Student: How does a binder grip an exposed strand edge, where backbone groups need hydrogen bonds and greasy side chains lie beside charged ones? My target is a DUF6941 family protein from Staphylococcaceae: MTKVKFIFCDNVEVIESLNHNVQYQITNPIEFIRLKTIPTYFSISMLIVLKDLLNKEETQLTLKIKNPNNVDIYDSGRNPIKPIPSNETFNVNVDLKNLFFDVVGDYKVQLFLDDNLTGEDYFTVLNE

My starting minibinder is: SKKIKKGEYQNGQYYISIKAGFLPPELNRALGESKDPEEQKRLEELQKELEKEQEKRLKEAEKIKDEKERRKFYLEMYLDAKKKIEEFLSQ

The two are predicted to dock like this:
Amino acid sequence: MTKVKFIFCDNVEVIESLNHNVQYQITNPIEFIRLKTIPTYFSISMLIVLKDLLNKEETQLTLKIKNPNNVDIYDSGRNPIKPIPSNETFNVNVDLKNLFFDVVGDYKVQLFLDDNLTGEDYFTVLNE
Amino acid sequence: SKKIKKGEYQNGQYYISIKAGFLPPELNRALGESKDPEEQKRLEELQKELEKEQEKRLKEAEKIKDEKERRKFYLEMYLDAKKKIEEFLSQ
């Protein structure tokens, strides 16, 4: 069963270290976003880690974000990913610059693989 | 350190990057669903045009000191972009 973890933050970078290891620089992990005014544009990043992905053929990945009224504010569209050997992780680096935030509350983040909801989490937007 | 190229397999990990929350979701959705290369090209051109306009308007918004005026400006930016996308998709 595929395990999905979301890490919300201000920025994610994927870098190669001097030892040729892949590393993730996560700047300011967050649970809440405090905005002085709404509606507004604001940037959010996330690292999504998929473990035990058992895809034997090309899989279509879709990321959606819904506001507290269940209205889509972000849809990645379909993104093809190649089959991944078993027991490996697949990482998605998401950098959403200037996402439009229109209401206060819990924003639902949904990851779909071939139109199947595979992982879900939320972050909370507060006014002041 | 050196940034890793999108889509490369390294050390038992795949990496892909999903960018841009700047425009209303209808555009990326249409791009992902399109099977016509000519339509995809037109949608990508619209995306670049709208991203340029939105970047310009964000800079203008930074100069608005009154908070109520700035909120209205942000809402208009979003609705204008959404309207342009919807008009394009209805053709």

Tutor: It pairs its second strand with the target's edge and sets helices alongside. Every structure and binding outcome here is computed, not measured.

Student: Would Gly32Ser with Glu67Asp likely compromise the binder's hold?

Tutor: Unlikely; the predicted hold tightens, making this variant the parent. In helix 1, Ser32 rests against target Gly77 and Arg78, where glycine only grazed the arginine. Asp67 keeps glutamate's contact with target Thr37, so serine may matter more.

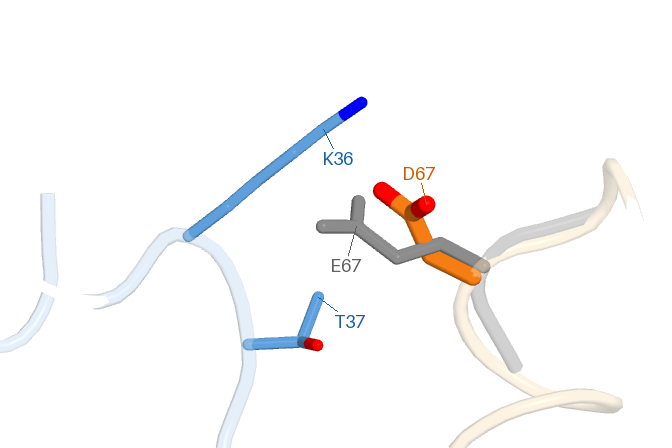
Glu67Asp near target Lys36 and Thr37, with the old side chain gray, the new orange and target residues blue. Only one of the repeated predictions is pictured each time, with dashes for its possible hydrogen bonds; the discussion ignores those that don't recur across predictions.

Student: What happens with Ala20Gly and Tyr78Gly?

Tutor: Binding probably stays level, so the parent stands. Gly20 keeps its backbone bond to target Asp95 and adds one to Lys97. Gly78 trades packing on target Phe100 for a backbone bond to Tyr41. Gains may offset losses.

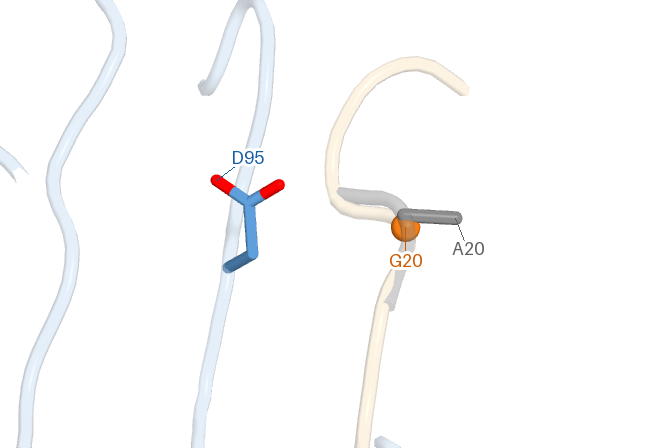
Ala20Gly beside target Asp95.

Student: Do Gly12Ala and Arg70Asn reduce affinity?

Tutor: Yes, predicted affinity falls sharply. Ala12 gains contacts with target Tyr24, Thr89 and Asn91, but the pose shifts and binder Asn11 loses its bond to target His20. Position 70 loses only a faint touch on target Thr37. Perhaps the loop needs glycine's flexibility.

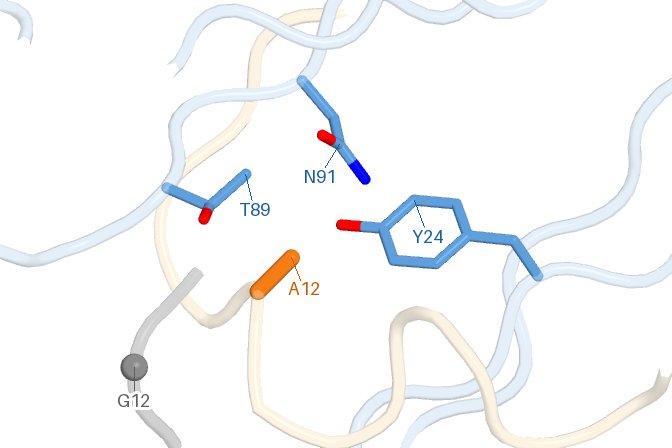
Gly12Ala near target Tyr24, Thr89 and Asn91, with the old binder laid onto the new pose.

Student: Can I order Tyr15Ala with Ser32Met without losing binding?

Tutor: No, binding likely drops. On the pairing strand, Tyr15 covers target Val14 and hydrogen-bonds to Asn93; alanine does neither. Met32 also shifts from target Arg78 toward Ser76, so either could be responsible.

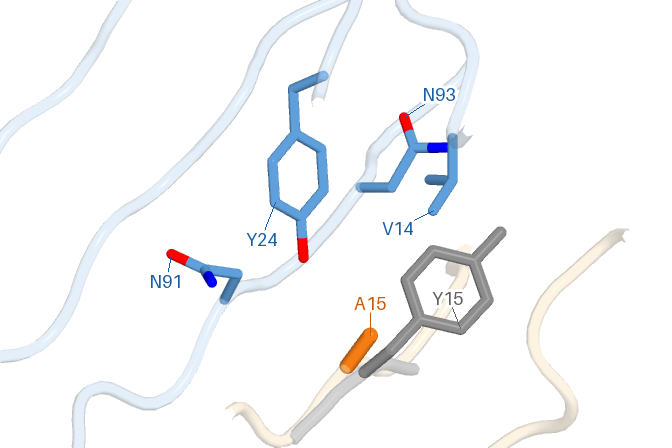
Tyr15Ala near target Val14, Tyr24, Asn91 and Asn93.

Student: Would Ile16Leu with Phe22Ala weaken the hold?

Tutor: Unlikely; it probably tightens, and this becomes the parent. Leu16 exchanges target Ile81 for Leu61 and Asn79, keeping Phe90 and Val92. Phe22 lay against target Asn98, whereas Ala22 touches Leu99 and bonds backbone to backbone with Lys97. Removing the ring may let the pairing extend.

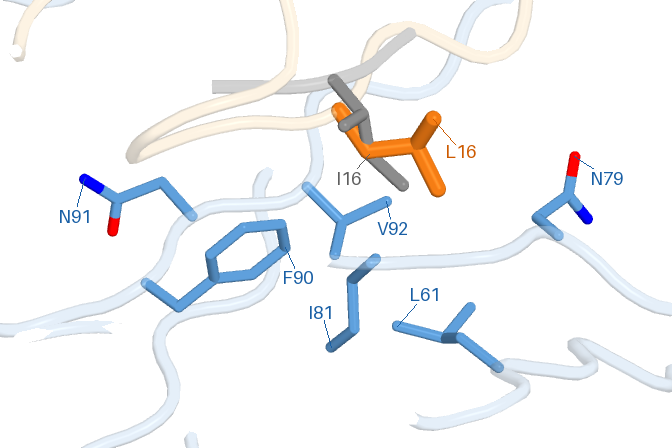
Ile16Leu among target Leu61, Asn79, Ile81, Phe90 and Val92.

Student: What happens with Tyr14Met and Asn28Ile?

Tutor: Binding probably deteriorates badly. Met14 keeps target Ile84 but swaps Pro85 and Glu88 for Phe90. Asn28 hydrogen-bonds to the backbone of target Asp75 and packs against Ser76; isoleucine has no polar side chain to offer, a plausible cause.

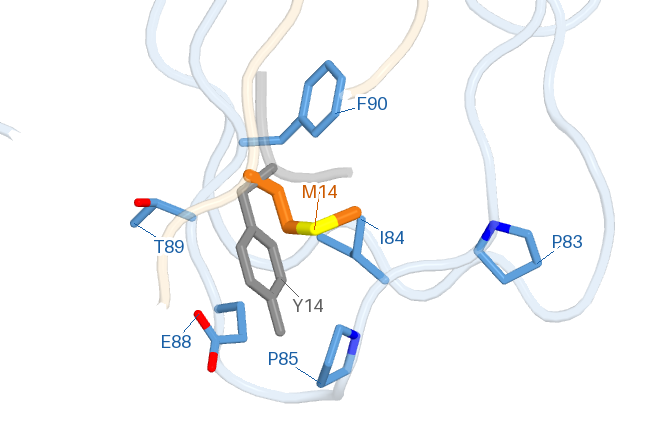
Tyr14Met near target Ile84, Pro85, Glu88 and Phe90.

Student: Do Tyr14Ile, Ala22Glu and Ser32Tyr reduce affinity?

Tutor: Yes, predicted affinity drops steeply. No reliable pose emerges, so contacts cannot explain it. A charge beside target Leu99, where Ala22 sat, is one suspect.

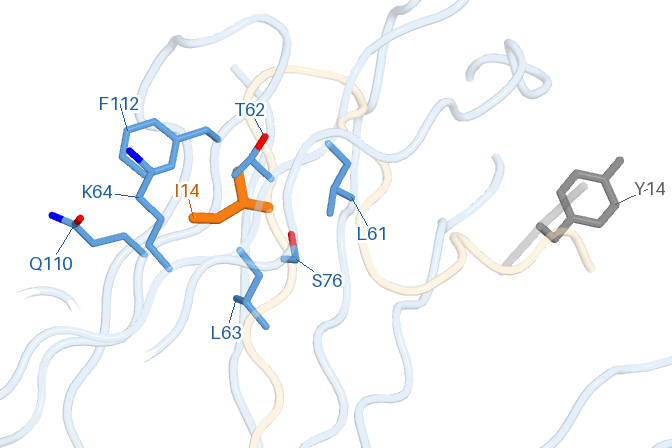
Tyr14Ile, with the variant laid onto the earlier pose and target Leu61, Leu63 and Phe112 drawn.

Student: Can I safely order Arg29Leu with Tyr78Val?

Tutor: No, binding likely drops a long way. Leucine forfeits Arg29's salt bridges to target Asp72 and Asp75. Val78 keeps target Phe100 but loses the bond to Tyr41. Since glycine was tolerated at 78, I suspect the lost charge.

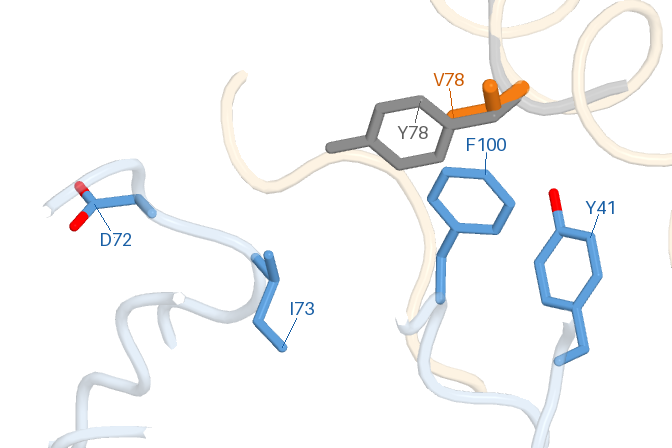
Tyr78Val with target Tyr41 and Phe100.

Student: Would Glu8Asp with Leu16Gly compromise the hold?

Tutor: Unlikely; it probably stays the same, as does the parent. Neither acid at 8 makes steady contact. Gly16 loses all of leucine's packing yet keeps the backbone bonds to target Asn91 and Asn93, suggesting that pairing matters more here.

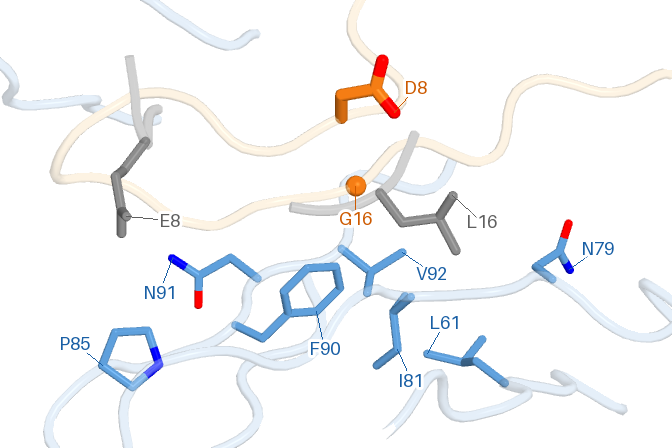
Leu16Gly and Glu8Asp, with target Leu61, Phe90, Asn91 and Val92.

Student: What happens with Lys19Arg, Asn28Tyr and Ser32Tyr?

Tutor: Binding probably deteriorates severely. Arg19 turns a faint contact with target Asp95 into a salt bridge, and Tyr32 adds a bond to target Arg78. But Tyr28 loses asparagine's hold on target Asp75 and Ser76, which may outweigh both.

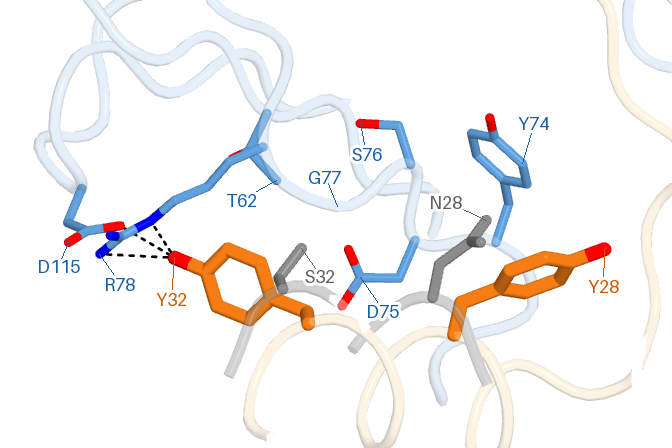
Ser32Tyr and Asn28Tyr along target Asp75, Ser76, Gly77 and Arg78.

Student: Do Ile18Val and Lys19Arg reduce affinity?

Tutor: No, predicted affinity seems steady, and the parent stays. Val18 loses target Val92 but keeps Val94 and the strand pairing. Arg19 again bridges to target Asp95, so it probably did not cause the previous drop.

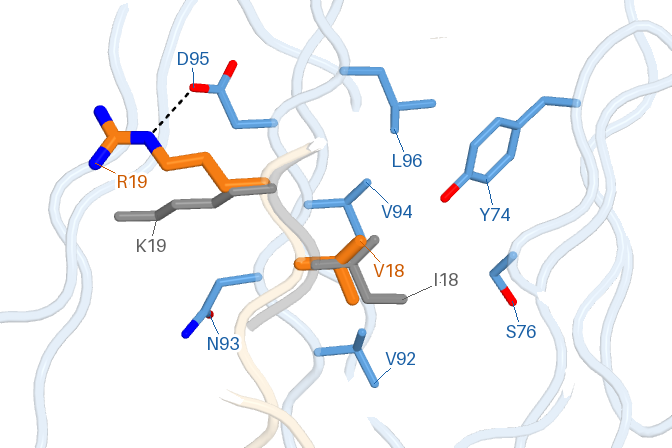
Ile18Val and Lys19Arg beside target Val92, Val94 and Asp95.

Student: Can I order Ala22Arg with Leu23Lys without worry?

Tutor: No, binding likely falls sharply. Arg22 loses target Leu99 and the backbone bond to Lys97, as does binder Ala20 its bond to Lys97. Lys23 gives up a faint touch on target Ile73. Long, charged side chains may fit this loop poorly.

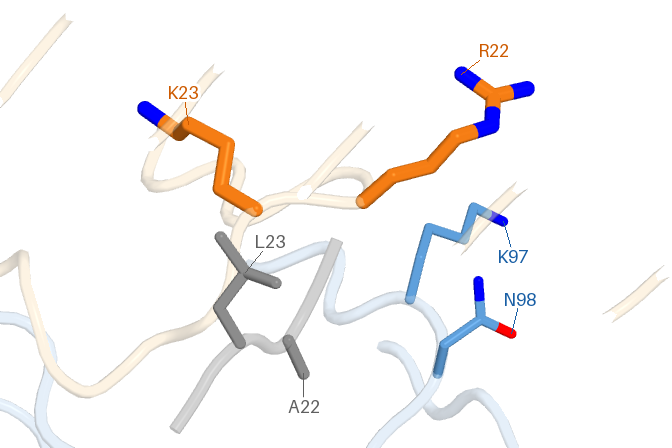
Ala22Arg and Leu23Lys near target Lys97 and Asn98, with the old binder laid onto the new pose.

Student: Would Ile18Tyr, Asn28Tyr and Tyr74Phe compromise the hold?

Tutor: Yes, likely severely. Tyr18 trades target Val92 for Asn79, while Phe74 keeps target Thr40 and Tyr41 and adds Pro39. Tyr28 packs against target Tyr74 and Ser76 but loses the Asp75 bond, a recurring suspect, though never changed alone.

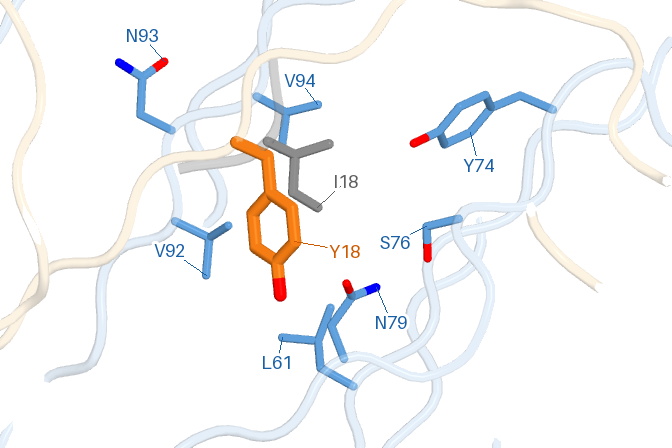
Ile18Tyr near target Asn79, Val92 and Val94.

Student: What happens with Gly7Ser, Ala22Val and Glu33Asp?

Tutor: Binding probably improves, giving a new parent. Val22 keeps alanine's contacts and adds target Tyr74, Leu96 and Asn98, apparently filling a largely greasy hollow. Asp33 forms a salt bridge with target Arg78 that glutamate lacked, and binder Ser32 now hydrogen-bonds there. Position 7 still makes no steady contact.

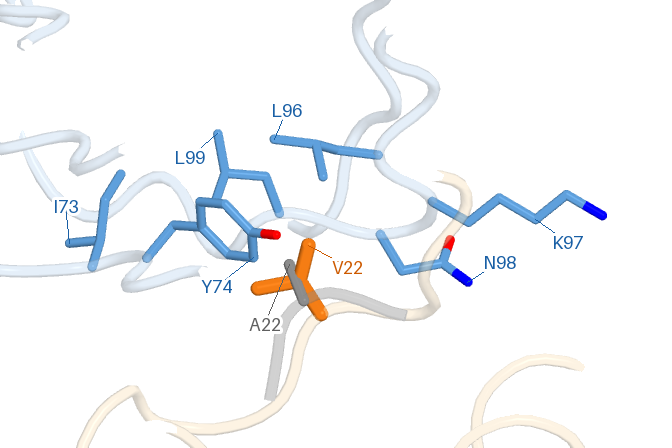
Ala22Val among target Tyr74, Leu96, Asn98 and Leu99.

Student: Do Tyr14Ala and Gly21Gln reduce affinity?

Tutor: No, predicted affinity rises, and both carry forward. Ala14 keeps only target Phe90, shedding Ile84, Pro85, Glu88 and a backbone bond to Asn91. Gln21 merely brushes target Lys97 and Asn98, but binder Gln54 and Glu55 now engage Asn98 and Lys97 respectively. The benefit may be indirect, through helix 2.

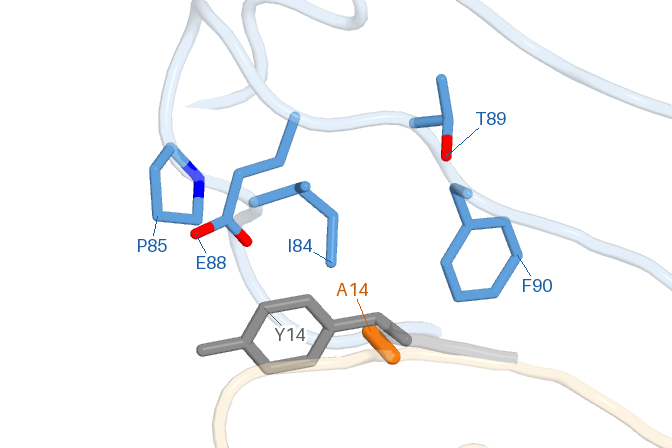
Tyr14Ala near target Ile84, Pro85, Glu88 and Phe90.

Student: Can I order Ser7Gly with Val22Leu without losing binding?

Tutor: No, binding likely drops heavily. Gly7 loses only faint contacts. Leu22 keeps valine's partners and adds target Asn98, but binder Gln54 and Glu55 let go of the target. Leucine's extra bulk may displace them.

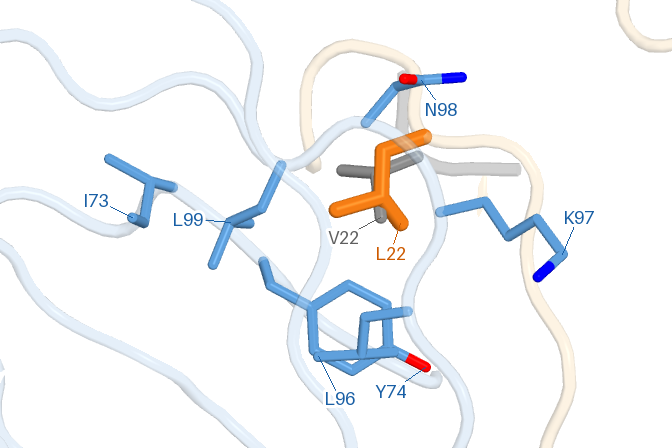
Val22Leu among target Tyr74, Leu96, Asn98 and Leu99.

Student: Would Gln10Ala with Asn11Thr compromise the hold?

Tutor: Unlikely; it probably stays the same, leaving the parent in place. Position 10 barely reaches the target either way. Thr11 still leans on target His20 but loses the bonds to the Asn19 and His20 backbone, which seem dispensable.

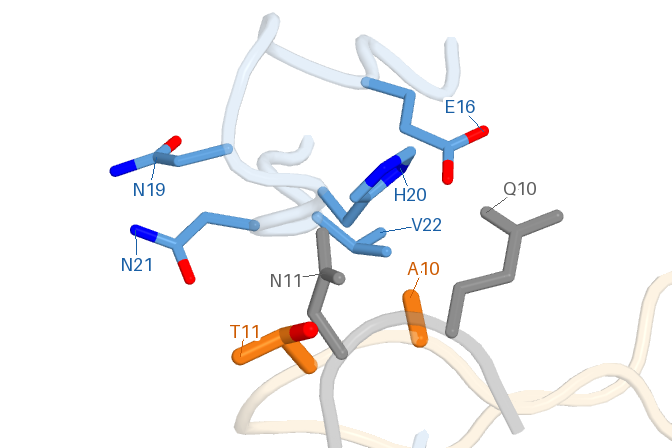
Asn11Thr and Gln10Ala near target Asn19, His20 and Val22.

Student: Which design comes out best?

Tutor: The variant that introduced Tyr14Ala and Gly21Gln, predicted to bind far better than the start. It also carries Gly7Ser, Ile16Leu, Phe22Val, Gly32Ser, Glu33Asp and Glu67Asp: SKKIKKSEYQNGQAYLSIKAQVLPPELNRALSDSKDPEEQKRLEELQKELEKEQEKRLKEAEKIKDDKERRKFYLEMYLDAKKKIEEFLSQ

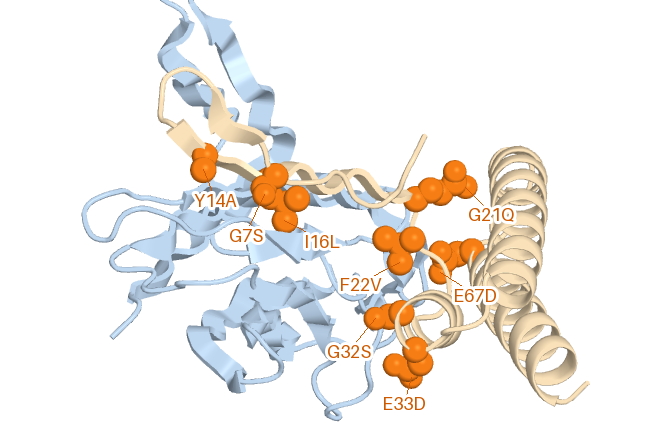
The final complex, with the target pale blue, the binder pale orange and changed side chains as orange spheres.

Student: So what does this target want?

Tutor: The predictions favor backbone pairing from binder positions 16, 18, 20 and 22 to the target strand spanning Asn91 to Lys97. Smaller side chains are tolerated at 14, 16, 18 and 20, while Tyr15 seems worth keeping. Position 22 favors a compact hydrophobic residue, best of all valine.

Helix 1 does best with polar partners: Asn28 for the backbone of target Asp75, Arg29 for Asp72 and Asp75, and Ser32 and Asp33 for Arg78. Binder Gln54 and Glu55 meet target Asn98 and Lys97, while helix 3 covers target Thr37 to Tyr41.

Since mutations came in groups, individual blame remains an inference, but the predictions favor keeping Gly12 and avoiding charge or extra bulk at 22, large residues at 32, and any loss of the polar side chains at 28 and 29.